Side-chain replacements in a nanobody modelled against a bacterial four-helix bundle protein

The site on this bacterial four-helix bundle protein posed a problem of mixed chemistry. Aromatic and aliphatic side chains lay on its helices beside charged and amide groups, and an adjoining loop exposed its backbone. A binder had to cover the apolar surface without leaving polar groups buried and unpaired. All structures and effects on binding were computational judgements, drawn from a prediction model's assessment of the interface, and none was measured.

Target sequence: MQRDNLIRDKTFNFALMTIQLYKICRVQNEYVLSRQLLRSGTSIGANVQEALAGFSEKDFLYKMSVASKEASETQYWIELLCRSELVNFDAQP

Starting nanobody sequence: QVQLVESGGGLVQAGGSLRLSCAVSGRTLLLLSMGWFRQAPGKEREFVAGIELFDDDTYVADSAKGRFTISRDNAKNSVYLQMDSLKPEDTALYYCAASFLLLGTIEEKLRRANYWGQGTQVTVSS

Residues were numbered sequentially along each chain, without an antibody numbering scheme. In the starting model, the binder's CDR1 lay against target L21, C82 and the loop around F89. CDR2 met target K10, N13, F14 and M17, and CDR3 ran along the helix from target A71 to C82. Each design was made from, and compared with, the best one so far, termed the parent. All replacements were in the binder.

1. L30I and F100D were examined together, and predicted binding was greatly diminished. In the parent, L30 of CDR1 packed against target L21, C82 and F89, and F100 of CDR3 against target I78, E79 and C82. The variant could not be placed reliably on the target. An aspartate at 100 would remove apolar surface and bring a negative charge near E79, but the two effects were not separated. The parent was retained.

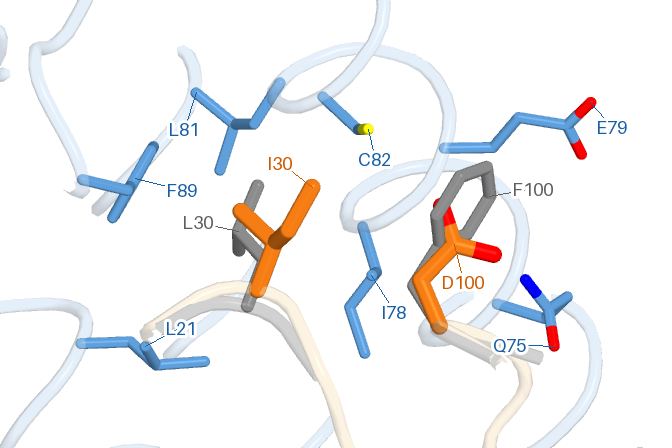
L30I and F100D overlaid on the parent's pose near target L21, I78, E79, C82 and F89, with old side chains gray, new ones orange and target residues blue. In every panel, a dashed line is a polar contact in that particular model; a bond that most other predictions lack is treated as absent in the text.

2. For binding to the target, R27L with L29P was predicted to be beneficial. In CDR1, R27 had hydrogen-bonded to the backbone of target C82 and V87, whereas L27 lay against E85 and N88. P29 exchanged the leucine's contacts with target F89, D90 and A91, including a backbone hydrogen bond, for packing on C82. Binder T28 gained a backbone hydrogen bond to target N88 and packing on F89. Proline restricts the backbone and may have favored this rearranged loop, although neither replacement was isolated. This design became the parent.

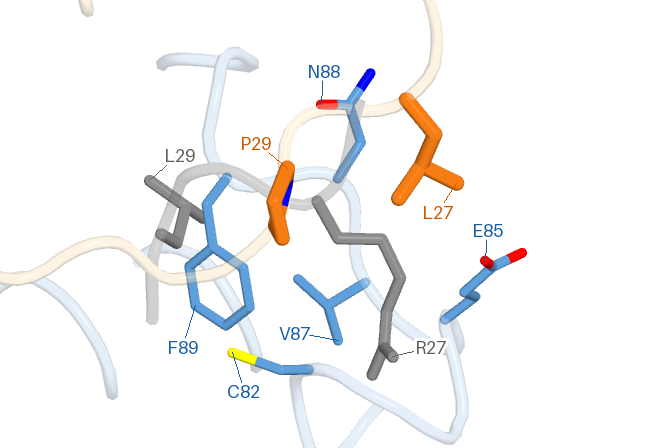
R27L and L29P near target C82, E85, N88 and F89, with the parent overlaid on the new pose.

3. With L31V and F54I in place, the binder was expected to bind much less readily. L31 of CDR1 had only grazed target M17, but F54 of CDR2 had covered target K10, N13, F14 and M17. No dependable pose was found. Isoleucine may have been a poor substitute for a broad, flat ring, though a contribution from V31 could not be excluded. Both replacements were discarded.

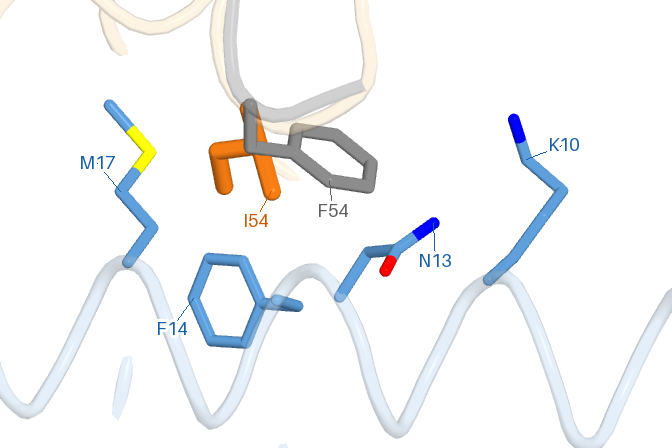
F54I overlaid on the parent's pose beside target K10, N13, F14 and M17.

4. What F100I produced in the model was tighter binding. Like the phenylalanine, I100 made a backbone hydrogen bond to target Q75 and packed against E79 and C82, and it also reached I78. The compact, branched side chain presumably fitted this helix face better. CDR1 shifted too: binder L27 left target E85 and N88 for F89 and D90, P29 met target I24, and T28 lost its bond to N88. F100I was carried forward.

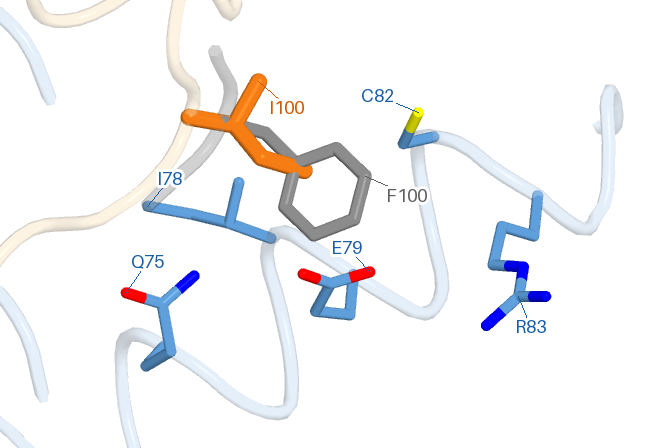
F100I beside target Q75, I78, E79 and C82.

5. The Y115F variant was expected to bind about as well as the parent. Y115 of CDR3 had made only marginal contact with target C82, and F115 made no persistent contact. The hydroxyl group therefore appeared to contribute little at this edge of the interface. Tyrosine was kept.

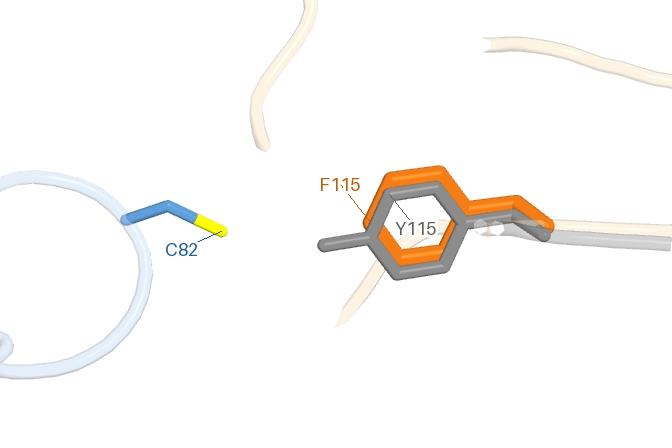
Y115F beside target C82.

6. On this prediction, G26A with L31F would make binding weaker. In CDR1, A26 lost the glycine's light contact with target D90, and F31 merely brushed M17, as the leucine had. Binder L27 lost its packing on target F89 and its backbone hydrogen bond to D90, while T28 gained a bond to D90 and P29 moved from I24 to C82. Glycine's flexibility may have mattered, or the added ring may have disturbed the loop. The parent was unchanged.

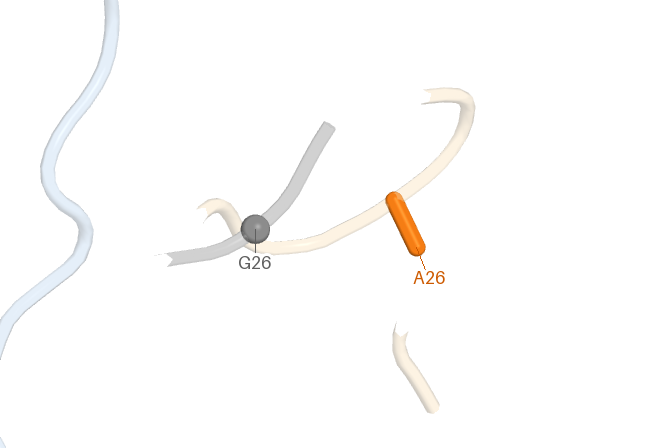
G26A with the parent overlaid on the new pose and no target residue near enough to be drawn.

7. L30I was next examined with L32W, and modelled binding was sharply reduced. In the parent's CDR1, L30 rested on target L21, C82 and F89, and L32 on target F14 and M17. The variant had no trustworthy pose. Tryptophan may have been too bulky for the space at 32, but this design alone could not assign the loss. It was set aside.

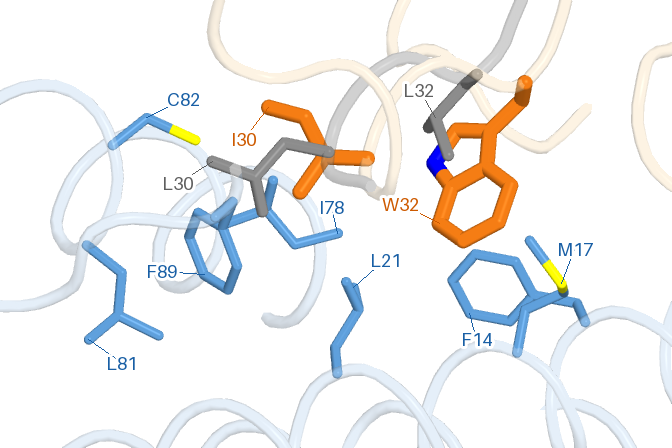
L30I and L32W among target F14, M17, L21, C82 and F89.

8. For binding, L30Y with L101F was computed to be highly detrimental. L30 had occupied the apolar patch at target L21, C82 and F89, whereas L101 of CDR3 had scarcely met target Q75 and E79. The model did not settle on a credible complex. Both replacements added an aromatic ring, and crowding seemed likelier at the closely packed position 30. Neither was kept.

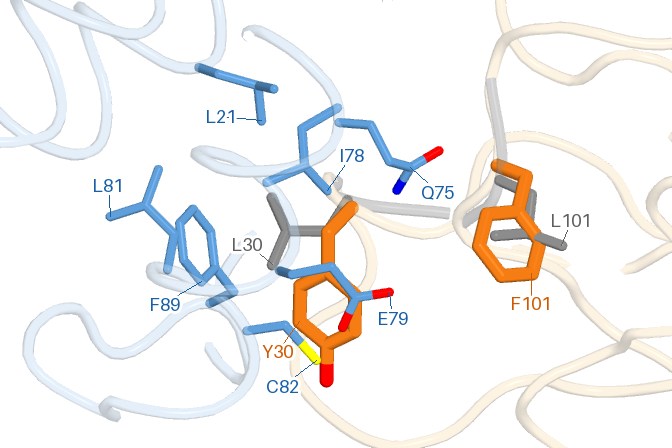
L30Y and L101F overlaid on the parent's pose near target L21, Q75, E79, C82 and F89.

9. Carrying L102K, the binder was predicted to bind far less readily. L102 of CDR3 had packed against target F14, A71 and T74 and made a backbone hydrogen bond to Q75. The lysine variant could not be positioned with confidence. Burying a charge among these uncharged groups probably carried a desolvation cost that nothing repaid. Leucine was retained.

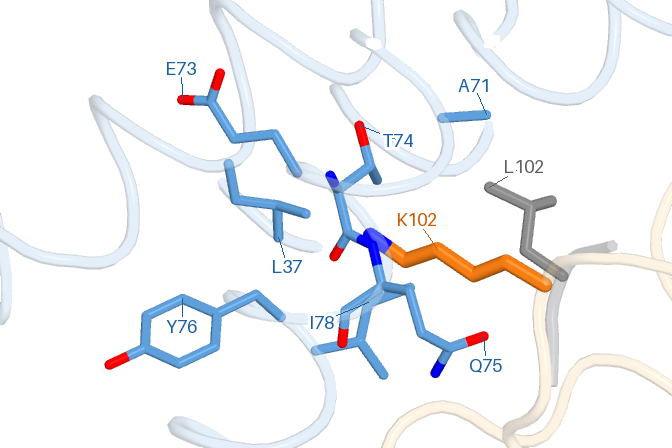
L102K overlaid on the parent's pose near target L37, A71, T74, Q75 and I78.

10. What G26D with L31P produced was much weaker predicted binding. G26 and L31 had only skimmed target D90 and M17, respectively, yet no reliable pose remained. The loss of such light contacts did not explain this. Repulsion between the new aspartate and target D90, or distortion of CDR1 by the proline, were possible causes. The parent was kept.

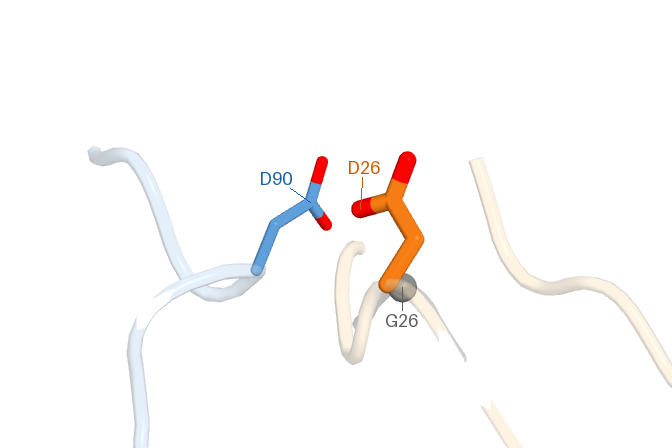
G26D overlaid on the parent's pose beside target D90.

11. The variant with P29Y and L30E was expected to bind far less tightly than the parent. P29 had lain against target I24, F89 and Q92, and L30 against L21, C82 and F89. The arrangement of the new complex was uncertain. Glutamate would put a carboxylate on an apolar patch and tyrosine would release the proline's backbone restraint; either could have been responsible. Both were dropped.

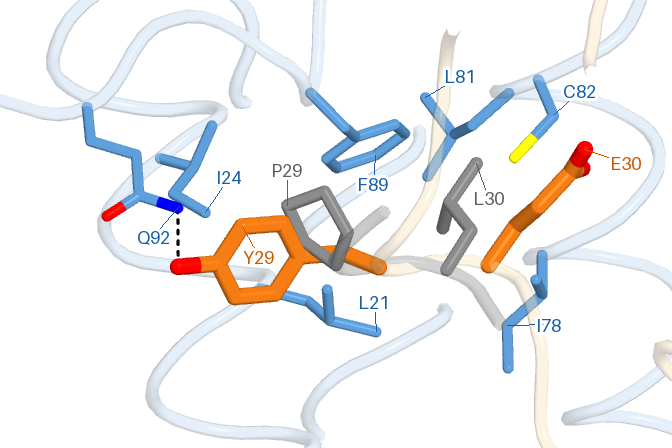
P29Y and L30E among target L21, I24, C82, F89 and Q92.

12. On this prediction, L30I alone would make binding stronger. I30 kept the leucine's contacts with target L21, C82 and F89 and added I78 and L81, suggesting that branching nearer the backbone filled this patch more completely. Binder L27 returned from target F89 and D90 to E85 and N88, T28 regained its backbone hydrogen bond to N88, and P29 left I24. The result implicated L32W in design 7, which had the same parent, and less directly F100D in design 1. This design became the parent.

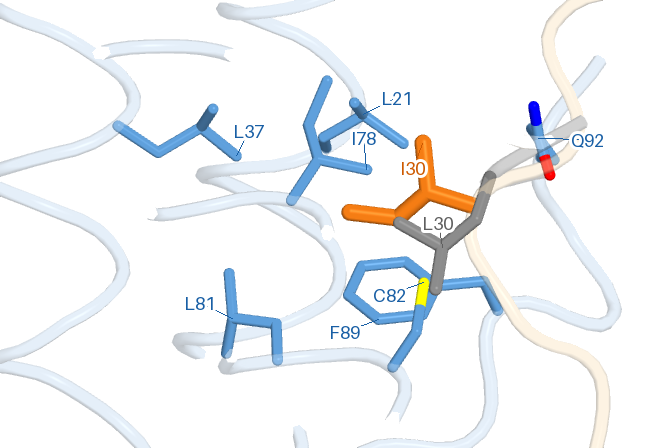
L30I among target L21, I78, L81, C82 and F89.

13. L53H was examined, and computed binding was severely diminished. L53 of CDR2 had no lasting contact with the target, and the histidine variant lacked a dependable pose, so contacts offered no explanation. The leucine may have supported the loop that presented F54. It was retained.

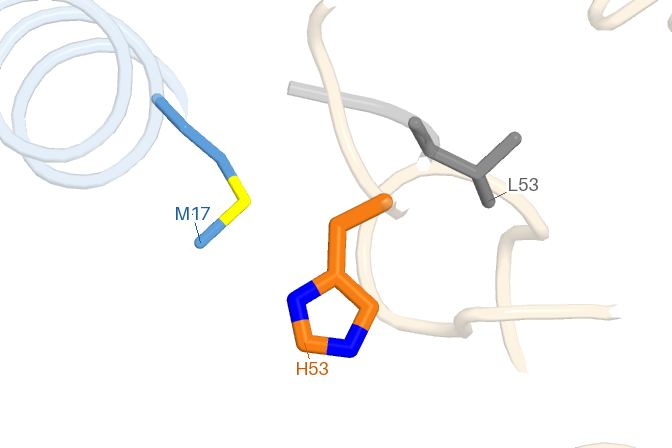
L53H near target M17.

14. For binding, D57L was predicted to be strongly detrimental. D57 of CDR2 had formed a salt bridge with target K10, whereas L57 only brushed L6 and K10. Slight apolar contact apparently could not replace the pairing of a carboxylate with the lysine's positive charge. Aspartate was kept.

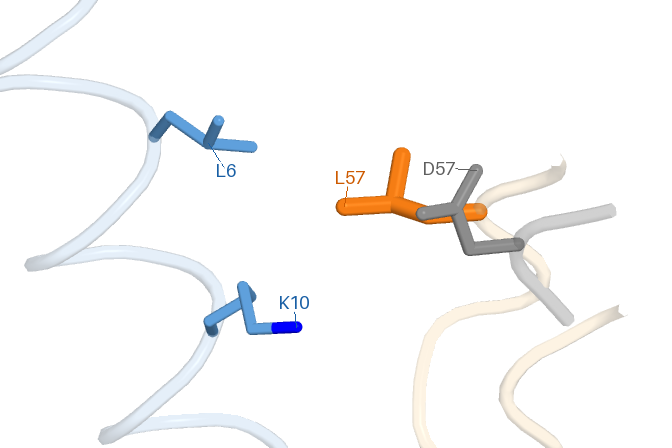
D57L beside target L6 and K10.

15. With L32N, the binder was expected to engage the target much less readily. L32 had packed against target F14 and M17, and the variant yielded no convincing pose. A short polar amide would cover these side chains poorly and find little to hydrogen-bond with. Together with design 7, this suggested a need for both apolar character and moderate size. The parent stood.

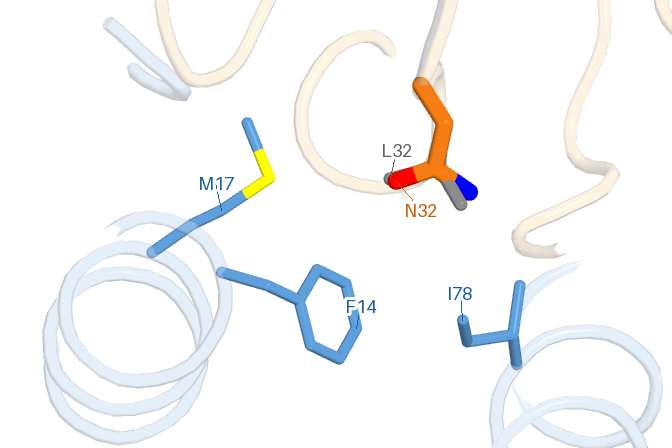
L32N overlaid on the parent's pose near target F14, M17 and I78.

16. What F54H produced in the model was far weaker binding. H54 still packed against target N13, F14 and M17 but lost K10. In CDR1, L27 lost target E85 and N88, T28 lost its bond to N88, and P29 gained I24. The smaller, more polar ring probably covered the helix less well. Consistent with design 3, a large apolar ring seemed preferred, and F54 was retained.

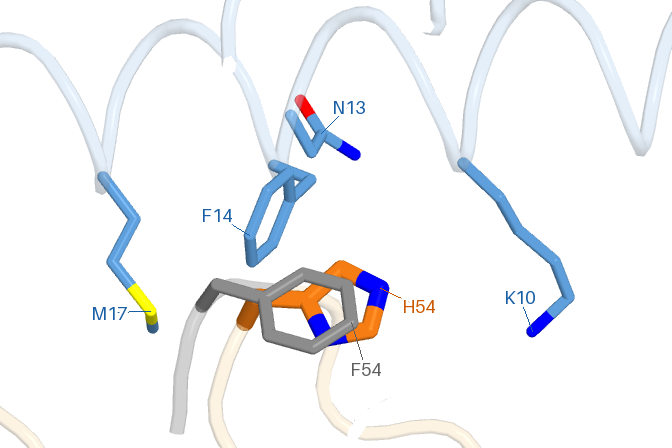
F54H beside target K10, N13, F14 and M17.

17. The L101V variant was predicted to bind about as tightly as the parent. Leucine and valine alike made only glancing contact with target Q75, so shortening this CDR3 side chain apparently removed little useful surface. The replacement was not adopted.

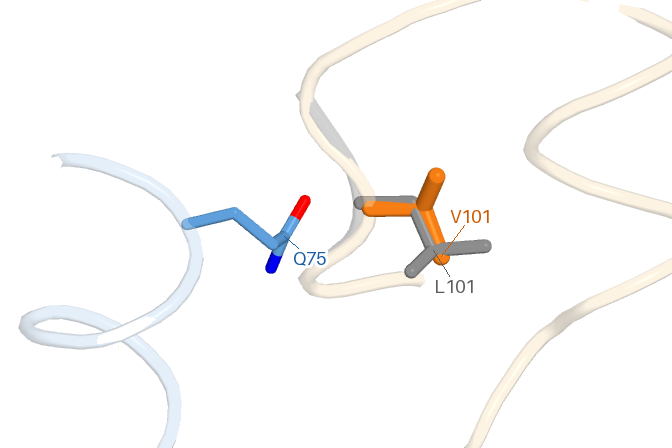
L101V beside target Q75.

18. On this prediction, L27R would make binding essentially no different. The restored arginine packed against target E85 and N88, as leucine had, and added a hydrogen bond to the E85 backbone, perhaps offset by the cost of desolvation. This tolerance hinted that L29P had supplied the gain in design 2, although the background had since changed. Leucine was kept.

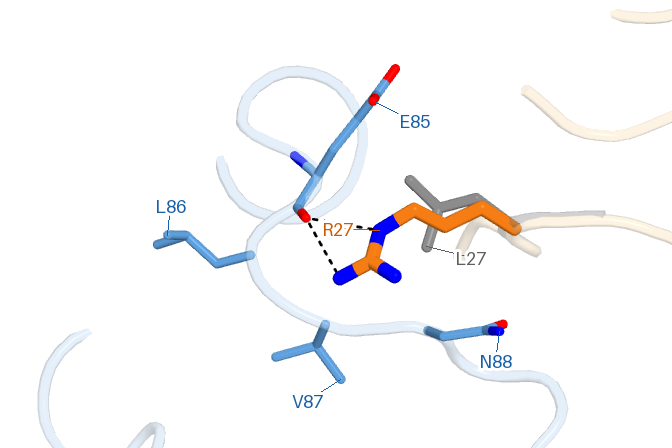
L27R beside target E85, L86, V87 and N88.

The best design overall was design 12, which carried R27L, L29P, L30I and F100I. Its interface was modelled with confidence, and its predicted binding was far better than that of the starting nanobody.

Final nanobody sequence: QVQLVESGGGLVQAGGSLRLSCAVSGLTPILLSMGWFRQAPGKEREFVAGIELFDDDTYVADSAKGRFTISRDNAKNSVYLQMDSLKPEDTALYYCAASILLLGTIEEKLRRANYWGQGTQVTVSS

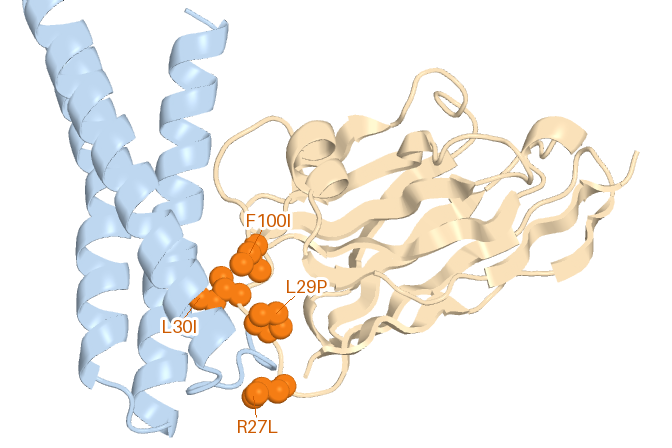
The whole final complex, with the target pale blue, the binder pale orange and side chains differing from the start shown as orange spheres.

For this target, the predictions favored closely fitted apolar side chains across the helices. Isoleucine was preferred at binder position 30, against target L21, I78, L81, C82 and F89, and at 100, against E79 and C82. Leucine suited position 32, on target F14 and M17, and 102, on F14, A71 and T74. Phenylalanine suited 54, over target K10, N13, F14 and M17.

Around this core, the predictions favored a carboxylate at binder position 57, which joined E52 and D55 in pairing with target K10. The favored model also had backbone hydrogen bonds from binder T28 to target N88 and F89, and from I100 and L102 to Q75, with proline at 29 possibly shaping CDR1. Positions 27, 101 and 115 tolerated the single replacements tried.

The predictions argued against polar or charged groups at 32, 54 and 102, removal of the charge at 57, and replacement of L53 by histidine despite its lack of target contact. On the less certain evidence of paired replacements, they also disfavored large rings at 30 and 32, acids at 30 and 100, and changes to G26 and L31.